The target is an HTH LytTR-type domain-containing protein from Sphingobacterium.

Target sequence: MNTILISHLFVEEGKRLRRIAVQDIRYLKAAGDYTVIYLDKGEFVSSSGIGSIERKLDPSRFMRVHRSFIVNLEHIDACHRDIGRLYLIMKNGQQIGVGKRYMHQIKSLIL

Starting antibody Fv, with the heavy and light chains each numbered sequentially: VH: QVQLVQSGAEVKKPGASVKVSCKAFGYTLTSGSIHWVRQAPGQGLEWVGWIYPRQNIANYAQKFQGRVTMTRDTSISTAYMELSRLRSDDTAVYYCARRDNNLDALDIWGQGTMVTVSS VL: DIQMTQSPSSVSASVGDRVTIACRASESIGMALNWYQQRPGKAPQLLIYATSRLHSGVPSRFSGSGSGTDFTLTINSLQPEDFATYYCQQNLDGRLTFGGGTKLEIK

Predicted starting complex, target first:
Amino acid sequence: MNTILISHLFVEEGKRLRRIAVQDIRYLKAAGDYTVIYLDKGEFVSSSGIGSIERKLDPSRFMRVHRSFIVNLEHIDACHRDIGRLYLIMKNGQQIGVGKRYMHQIKSLIL
Amino acid sequence: QVQLVQSGAEVKKPGASVKVSCKAFGYTLTSGSIHWVRQAPGQGLEWVGWIYPRQNIANYAQKFQGRVTMTRDTSISTAYMELSRLRSDDTAVYYCARRDNNLDALDIWGQGTMVTVSS
Amino acid sequence: DIQMTQSPSSVSASVGDRVTIACRASESIGMALNWYQQRPGKAPQLLIYATSRLHSGVPSRFSGSGSGTDFTLTINSLQPEDFATYYCQQNLDGRLTFGGGTKLEIK
């Protein structure tokens, strides 16, 4: 087996590490020097920057779509395409704009 | 009824500190973040910072770094903002507001706390 | 930090008018733009989130549009209760900044 499937991650909560199921993560958003991890119910703050967290996430499940956003591909409902713009519509109805530097990653998923 | 209720008006002298409280009703304080926003008389809205009550993590606007401390007491569902070394230009109404996770916006605001700094 | 510039700073208008308020970000914020209404002596209230989504209970005469750096709030058929100050706010990176506000006054 050459692939390790990570199903859970840890976030610091005081002196303990709180376990988070990867499947419950909707998206991650930069917040200054912090990153906020948004779940279906609730949210957690990580002291790691969004770029550092990106390198720890499974790229088959998560995609950086903006300098401030990493999305869970399983939580995307649709992608809206316009001239020079891409928007993701998440399963909860939230819209996330795709940064121009990140458009090629989304376009690579189009059959 | 989800609401945020803030402590009453304060009058302070320059150099003093003020601590404003914000009590949450109708929802669990630790379920999300609380933002603090101020408004000087006749002026616009200015973001002060946020606190994440579950993890007791706060992040401040650069203008306030070193003078503001945000804390909470989860046992009484209350967030606090303390501003030190007060100056006359800190005179403002201070609001707390809840950020709704799904909207990514400040959907519930406290009534505001007037802080007046005068000699 | 991302600077938000609103224009105009004030508008005089009559009931029934169409009013447009502009908001510009100093860098692209995608769709991460909210609008708030503040009536005199009251706390702000959420009006529009994610550029164009109406908050619960907001009348359909309000609409928002834009993306990137340029955004607008439009009020069709102005009503007496709409005379207030309007603020845009970006939330792209968790360090919120507000526009300077637009005061809408009765003519």
């Amino acid at each position: 087996m050459n692939t390790i499937l990570i199903s859970h991650l840890f976030v610091e909560e005081g002196k303990r590490l709180r376990r988070i199921a990867v499947q419950d993560i909707r998206y991650l958003k930069a917040a200054g020097d912090y990153t906020v991890i948004y779940l279906d119910k609730g949210e957690f703050v990580s002291s790691s920057g969004i770029g550092s967290i990106e390198r720890k996430l499974d790229p088959s499940r998560f995609m950086r779509v903006h300098r401030s956003f990493i999305v869970n591909l399983e939580h995307i409902d649709a992608c809206h395409r316009d001239i020079g713009r891409l928007y993701l519509i998440m399963k909860n109805g939230q819209q996330i704009g795709v940064g121009k530097r990140y458009m090629h990653q989304i376009k690579s998923l189009i059959l | 009824q989800v609401q945020l209720v803030q402590s009453g008006a304060e009058v302070k002298k320059p150099g003093a500190s003020v601590k404003v409280s914000c009590k949450a009703f109708g929802y669990t304080l630790t379920s999300g973040s609380i933002h603090w926003v101020r408004q000087a008389p006749g002026q616009g809205l200015e973001w002060v910072g946020w606190i994440y009550p579950r993890q007791n993590i706060a992040n401040y606007a650069q203008k306030f770094q070193g003078r503001v401390t945000m804390t909470r007491d989860t046992s009484i569902s209350t967030a606090y903002m303390e501003l030190s070394r007060l100056r006359s230009d800190d005179t403002a109404v201070y609001y707390c507001a809840r950020r709704d996770n799904n909207l990514d916006a400040l959907d519930i605001w406290g009534q505001g706390t007037m802080v007046t700094v005068s000699s | 930090d991302i600077q938000m510039t609103q224009s105009p700073s004030s508008v005089s208008a009559s009931v029934g008018d169409r009013v447009t308020i502009a908001c510009r970000a100093s860098e692209s914020i995608g769709m991460a733009l909210n609008w708030y209404q503040q009536r005199p002596g009251k706390a702000p209230q959420l009006l529009i989130y994610a550029t164009s989504r109406l908050h619960s209970g907001v009348p359909s005469r309000f609409s928002g549009s834009g993306s990137g750096t340029d955004f607008t709030l439009t009020i069709n058929s102005l009503q007496p209760e709409d005379f207030a100050t309007y603020y845009c706010q970006q939330n792209l990176d968790g360090r919120l900044t507000f526009g300077g506000g637009t005061k809408l006054e009765i003519k």

All structures and binding effects described here are inferred by computation, and none has been measured.

The first mutant changes light leucine 92 to glutamate in CDR-L3, where the leucine rests against target His66 and Ser68. Predicted binding is about the same, and the starting sequence remains the working design. The glutamate stays against His66 and hydrogen bonds to it but leaves Ser68, so a polar contact seems to make up for a nonpolar one.

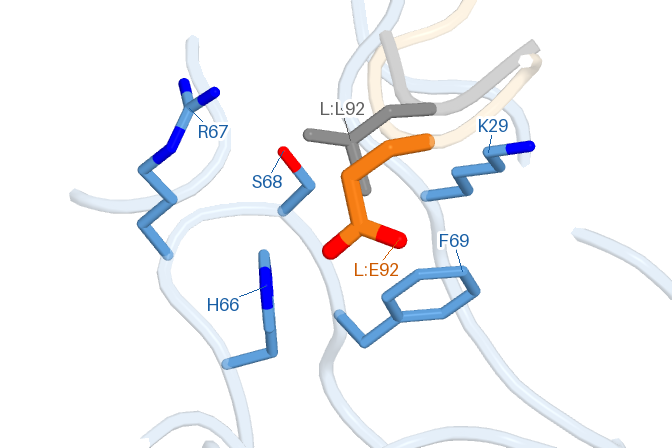
Light leucine 92 to glutamate, with the old side chain gray, the new one orange and target residues, including His66 and Ser68, blue. Here and below, any dashes link polar atoms that lie close in one sampled model; some don't hold up in repeat predictions, and the text doesn't count them.

In CDR-L1, changing light glutamate 27 to aspartate shortens a side chain that forms a salt bridge with target Arg67. Predicted affinity holds steady, and the glutamate stays. Aspartate makes the same bridge, which suggests that the flexible arginine can accommodate an acid of either length.

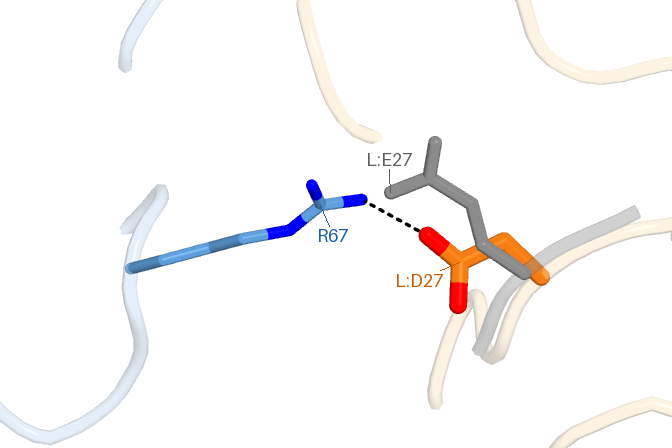
Light glutamate 27 to aspartate, beside target Arg67.

Further along that loop, light methionine 31 to asparagine replaces a residue lying against target Tyr87. The mutant comes out level in the prediction and is set aside. Asparagine exchanges the ring contact for a hydrogen bond to target Gln95, while light Asp93 loses its backbone bond to target Ala31. The gain and losses apparently balance.

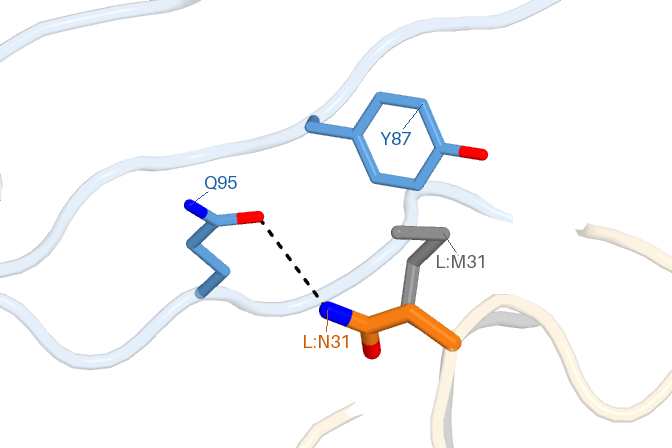
Light methionine 31 to asparagine, with target Tyr87 and Gln95.

The next mutant combines heavy glycine 32 to asparagine, in CDR-H1, with light aspartate 93 to valine, in CDR-L3. The glycine grazes target Glu43, and the aspartate's backbone bonds to those of target Ala31 and Gly32. The modelled interaction is essentially unchanged, so neither substitution is kept. The asparagine finds no lasting partner, and the valine gives up the backbone bonds for glancing contacts. Those bonds may contribute little here.

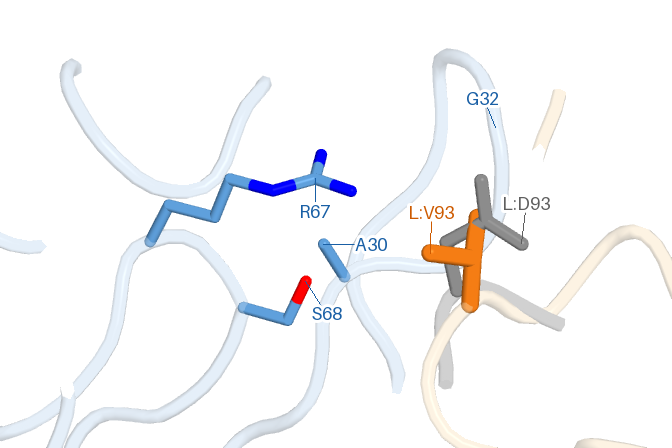
Light aspartate 93 to valine, among target Ala30, Gly32, Arg67 and Ser68.

Heavy asparagine 101 to tyrosine alters a CDR-H3 residue that hydrogen bonds to target Arg26 and Glu43 and touches target Tyr38. Predicted affinity rises, and this mutant becomes the working design. The new ring lies across target Tyr38, Lys41, Gly42 and Glu43, with hydrogen bonds to the backbone of target Asp40 and Gly42. Elsewhere, heavy Arg54 gains a salt bridge to target Glu13, while heavy Tyr52 and light Asp93 give up some hydrogen bonding. Tyrosine probably suits this strand and loop because it offers both a broad face and a polar tip.

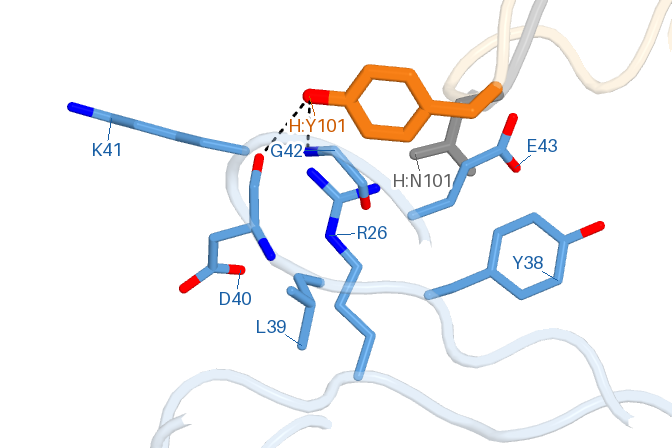
Heavy asparagine 101 to tyrosine, with target Arg26 and the stretch from Tyr38 to Glu43.

In CDR-H2, heavy tyrosine 52 to tryptophan enlarges a ring seated on target Val36, Glu43 and Val45. The mutant is predicted to bind more weakly and is dropped. Tryptophan keeps the latter two contacts but misses Val36, and heavy Trp50 and Gln55 come away from target Tyr34 and Phe44, respectively. The larger ring may unsettle its neighbours.

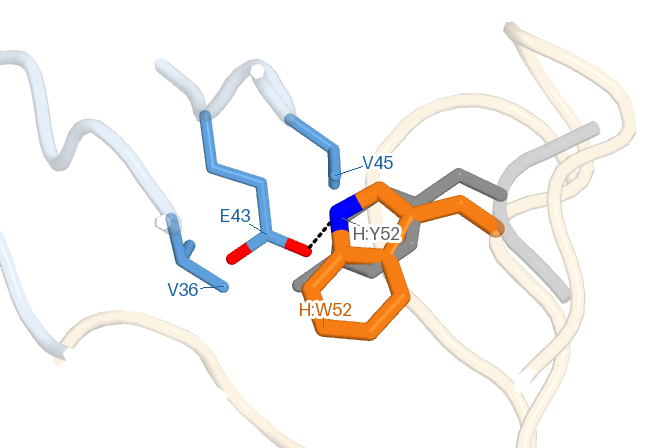
Heavy tyrosine 52 to tryptophan, with target Val36, Glu43 and Val45.

Light leucine 92 to proline replaces a side chain that now touches target His66 and Phe69. There is no appreciable change in predicted binding, and leucine is retained. Proline only brushes target Ser68, and heavy Arg99 loses its bond to target Tyr38. Compensation may come from light Met31, which reaches Phe69, and heavy Tyr52, which regains a hydrogen bond to target Glu43.

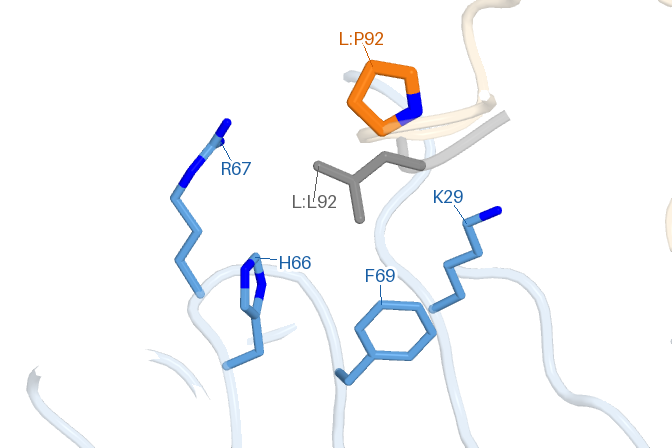
Light leucine 92 to proline, near target Lys29, His66, Arg67 and Phe69.

Heavy arginine 99 to aspartate reverses a CDR-H3 charge. The arginine forms a salt bridge with target Glu43 and a hydrogen bond with target Tyr38. The modelled interaction gets weaker, so arginine stays. Aspartate makes neither bond, heavy Tyr101 loses part of its hold, and heavy Asn59 parts from target Tyr34. A short acid near Glu43 probably removes an attraction while offering nothing in return.

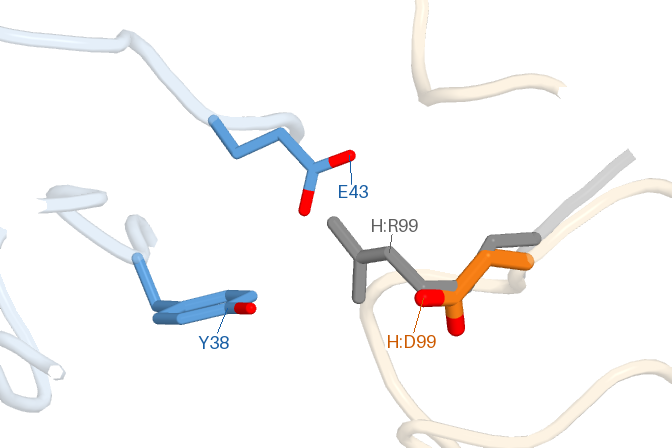
Heavy arginine 99 to aspartate, with target Tyr38 and Glu43.

In CDR-L2, light arginine 53 to asparagine changes a residue that hydrogen bonds to the backbone of target Gly93. The prediction puts the mutant on a par with the working design, which is kept. Asparagine has no persistent contact with the target, implying that the original bond is dispensable.

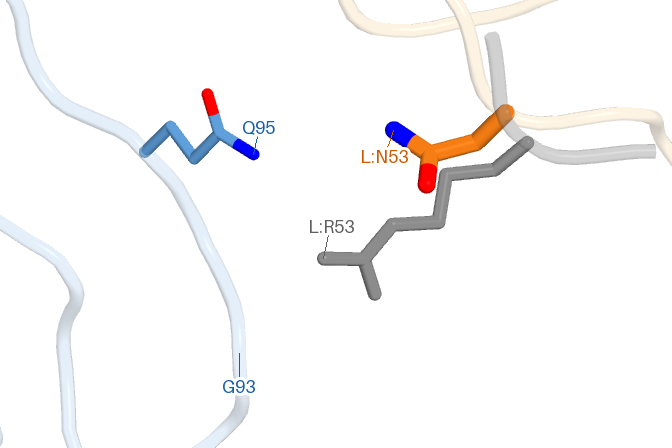
Light arginine 53 to asparagine, near target Gly93 and Gln95.

Heavy asparagine 102 to arginine affects a CDR-H3 residue that hydrogen bonds to target Arg26 and, through its own backbone, to target Gln94. Predicted affinity scarcely moves, and the substitution is not adopted. Arginine loses both bonds and merely skims Gln94. The contacts do not explain why this costs so little.

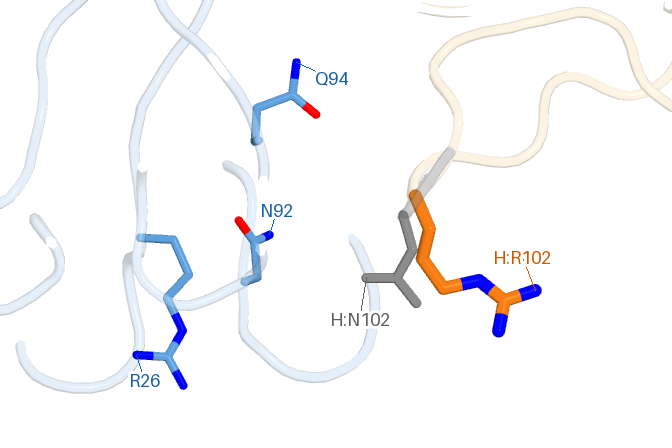
Heavy asparagine 102 to arginine, with target Arg26, Asn92 and Gln94.

Heavy tyrosine 101 to lysine is paired with light aspartate 93 to arginine. The tyrosine covers target Tyr38 and the adjoining loop, while the aspartate shares a backbone bond with target Gly32. The pair comes out behind in the prediction and is discarded. Lysine still touches target Tyr38 and Gly42 but makes no bonds to the loop backbone. Arginine preserves the Gly32 bond while bringing positive charge close to target Arg67. Reduced contact, repulsion or both could be responsible.

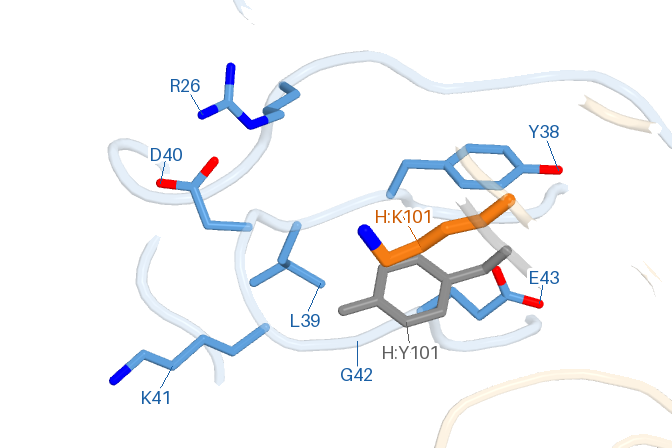
Heavy tyrosine 101 to lysine, with target Arg26 and residues Tyr38 through Glu43.

Another double mutant joins heavy arginine 99 to tyrosine with light glycine 94 to glutamate. The arginine engages target Tyr38 and Glu43, whereas the CDR-L3 glycine hardly reaches target Lys29, Ala30 and Ala31. Predicted binding is comparable, and the working design stands. The tyrosine hydrogen bonds to Lys29. The glutamate forms a salt bridge with that lysine, rests on Ala31, and bonds to Tyr38 and the Ala30 backbone. These contacts may offset the missing arginine, but CDR-H2 contacts also shift, and the two effects cannot be separated.

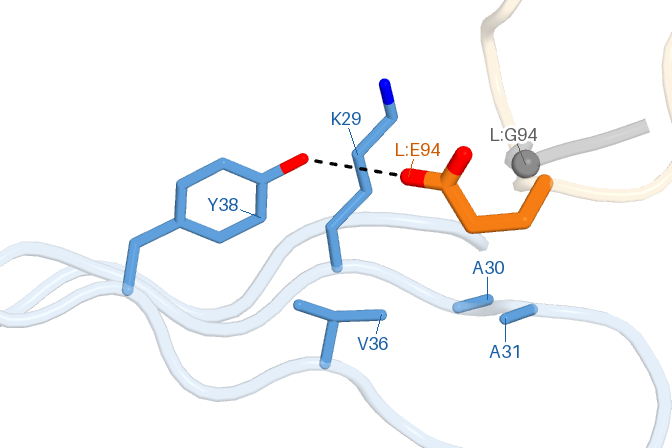
Light glycine 94 to glutamate, among target Lys29, Ala30, Ala31, Val36 and Tyr38.

Heavy tyrosine 52 to asparagine puts a small amide where the ring meets target Val36, Glu43 and Val45. Predicted affinity falls, and tyrosine is kept. Asparagine reaches only Val45, and heavy Trp50 shifts from target Tyr34 to Val36. Since tryptophan also falls behind, tyrosine appears to have a suitable size for this patch of strands.

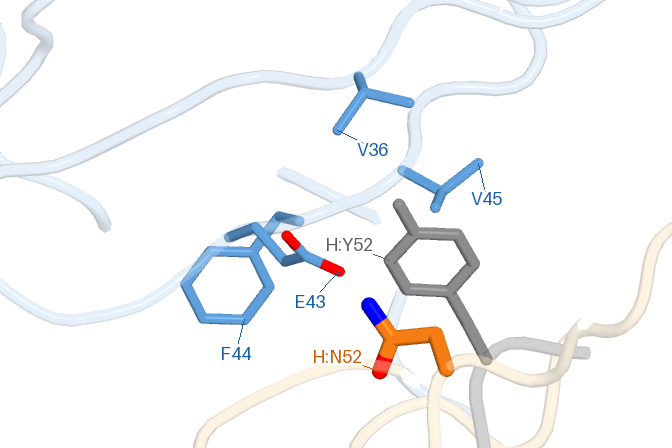
Heavy tyrosine 52 to asparagine, with target Val36, Glu43, Phe44 and Val45.

Light methionine 31 to asparagine returns, now alongside heavy Tyr101, with the methionine touching target Tyr87 and Gln95. Again the modelled interaction is about as strong as before, and the working design is unaltered. Asparagine lies against Gln95 and hydrogen bonds to it, plausibly a fair exchange for Tyr87.

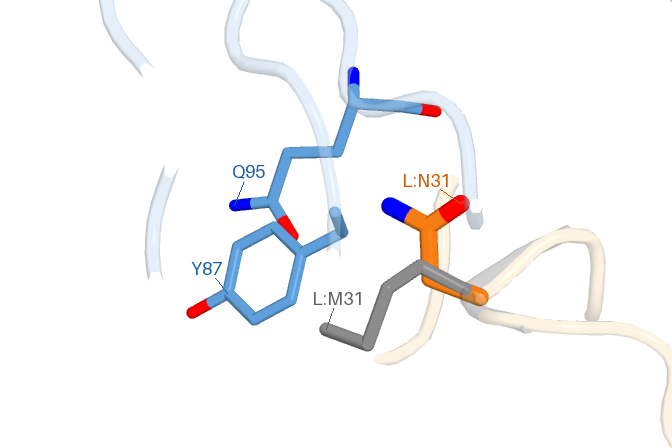
Light methionine 31 to asparagine, shown near target Tyr87 and Gln95.

Light alanine 32 to glutamine lengthens a CDR-L1 side chain that has no regular partner on the target. Predicted binding is stronger, and the substitution joins the working design. Glutamine hydrogen bonds to target Lys29 and lies against target Phe69, although heavy Arg54 loses its salt bridge to target Glu13. The likely advantage is reach, with an amide that can accept a hydrogen bond from the lysine.

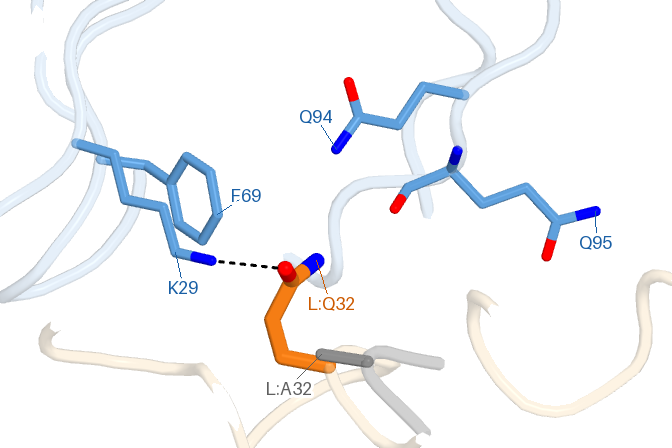
Light alanine 32 to glutamine, with target Lys29, Phe69, Gln94 and Gln95.

In the same loop, light glycine 30 to isoleucine accompanies light methionine 31 to asparagine. The glycine makes no consistent contact, and the methionine now only grazes target Gln95 and Gly97. This mutant comes out ahead in the prediction, and both substitutions are carried forward. Isoleucine settles against target His66, Phe69 and Gly97, while asparagine meets target Tyr87. Because the asparagine alone is neutral in earlier backgrounds, the isoleucine's nonpolar packing is the likelier cause, though it is not tested separately.

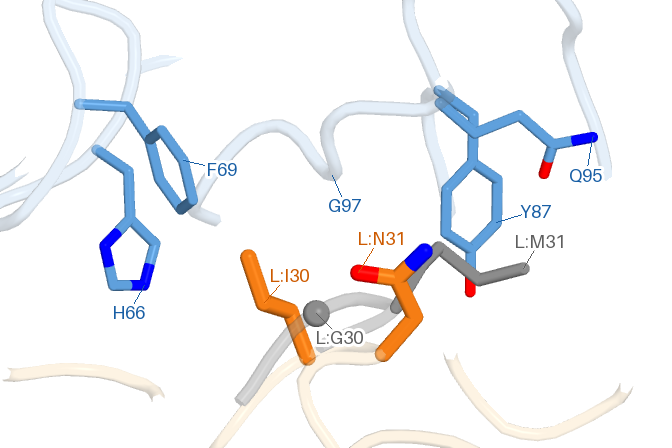
Light glycine 30 to isoleucine and methionine 31 to asparagine, with target His66, Phe69, Tyr87, Gln95 and Gly97.

Light glutamine 32 to isoleucine is combined with light aspartate 93 to methionine. The glutamine contacts target Lys29 and Phe69, and the aspartate's backbone bonds to target Gly32. Predicted binding is weaker, so neither is adopted. Isoleucine keeps Phe69 but cannot hydrogen bond to Lys29, and heavy Asp104 loses a bond to target Tyr38. Methionine retains the backbone bond and adds contact with target Ala30, Arg67 and Ser68. The lost polar bonds may outweigh the added packing, but either substitution could contribute.

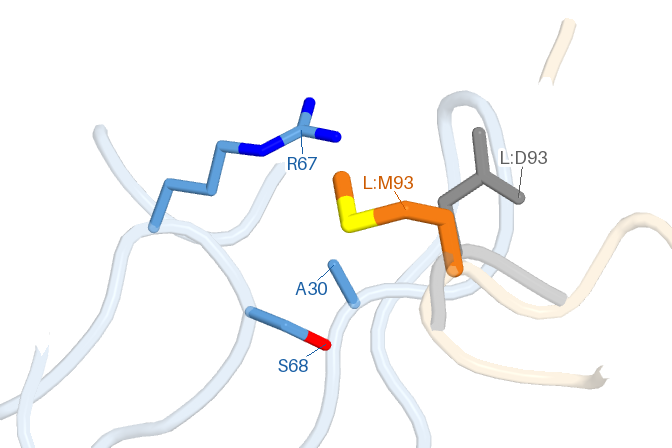
Light aspartate 93 to methionine, beside target Ala30, Arg67 and Ser68.

Light leucine 92 to phenylalanine introduces a ring where the leucine rests on target His66 and Ser68. Predicted affinity falls, and leucine remains. Phenylalanine holds only His66. Despite some new heavy-chain contacts, light Arg95 leaves target Gly32 and heavy Tyr52 leaves target Val36. As glutamate and proline are tolerated in earlier backgrounds, the difficulty is probably the ring's bulk.

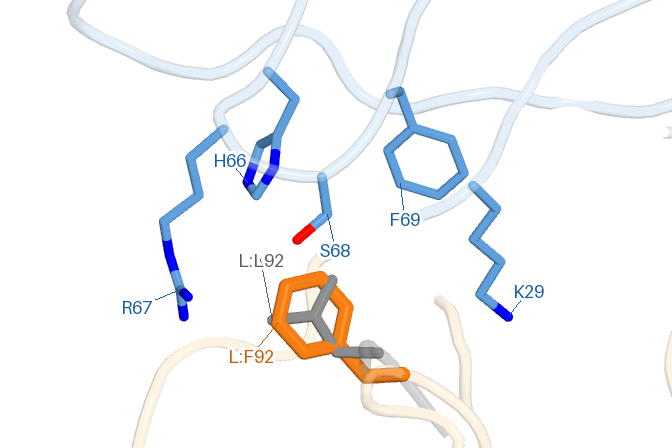
Light leucine 92 to phenylalanine, with target Lys29 and residues His66 through Phe69.

The best design overall carries heavy Tyr101 with light Ile30, Asn31 and Gln32. It is predicted to bind far more tightly than the starting antibody, and its interface is modelled with moderate confidence.

Final sequence: VH: QVQLVQSGAEVKKPGASVKVSCKAFGYTLTSGSIHWVRQAPGQGLEWVGWIYPRQNIANYAQKFQGRVTMTRDTSISTAYMELSRLRSDDTAVYYCARRDYNLDALDIWGQGTMVTVSS VL: DIQMTQSPSSVSASVGDRVTIACRASESIINQLNWYQQRPGKAPQLLIYATSRLHSGVPSRFSGSGSGTDFTLTINSLQPEDFATYYCQQNLDGRLTFGGGTKLEIK

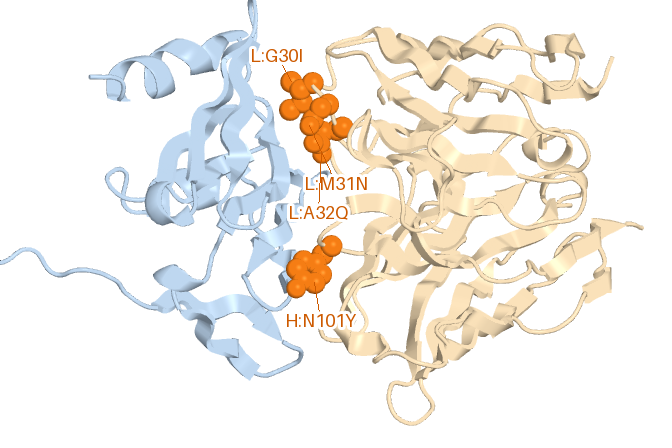
The whole final complex, with the target pale blue, the binder pale orange and the side chains that differ from the start as orange spheres.

On the heavy chain, the predictions favor tyrosine at 101, covering target Tyr38 and bonding to the neighbouring loop backbone, and tyrosine at 52, fitted against target Val36, Glu43 and Val45. Arginine at heavy 99 complements the charge of target Glu43. Heavy Trp50, Arg54, Gln55, Ile57 and Asn59 extend the modelled interface over target Tyr34, Phe44 and Val45, and heavy Asp104 pairs with target Lys29, although none of these positions is varied.

On the light chain, the predictions favor a polar side chain at 32 long enough to reach target Lys29 and, most likely, a branched nonpolar one at 30 against target His66 and Phe69. Either acid serves at light 27, and light 31 and 53 tolerate asparagine.

The predictions argue against a larger ring or a small amide at heavy 52, aspartate at heavy 99 and a bulky aromatic at light 92. They also disfavor heavy Lys101 with light Arg93, and light Ile32 with light Met93, each judged only as a pair. The changes they reward extend short side chains onto nearby target surface while leaving the established aromatic contacts in place.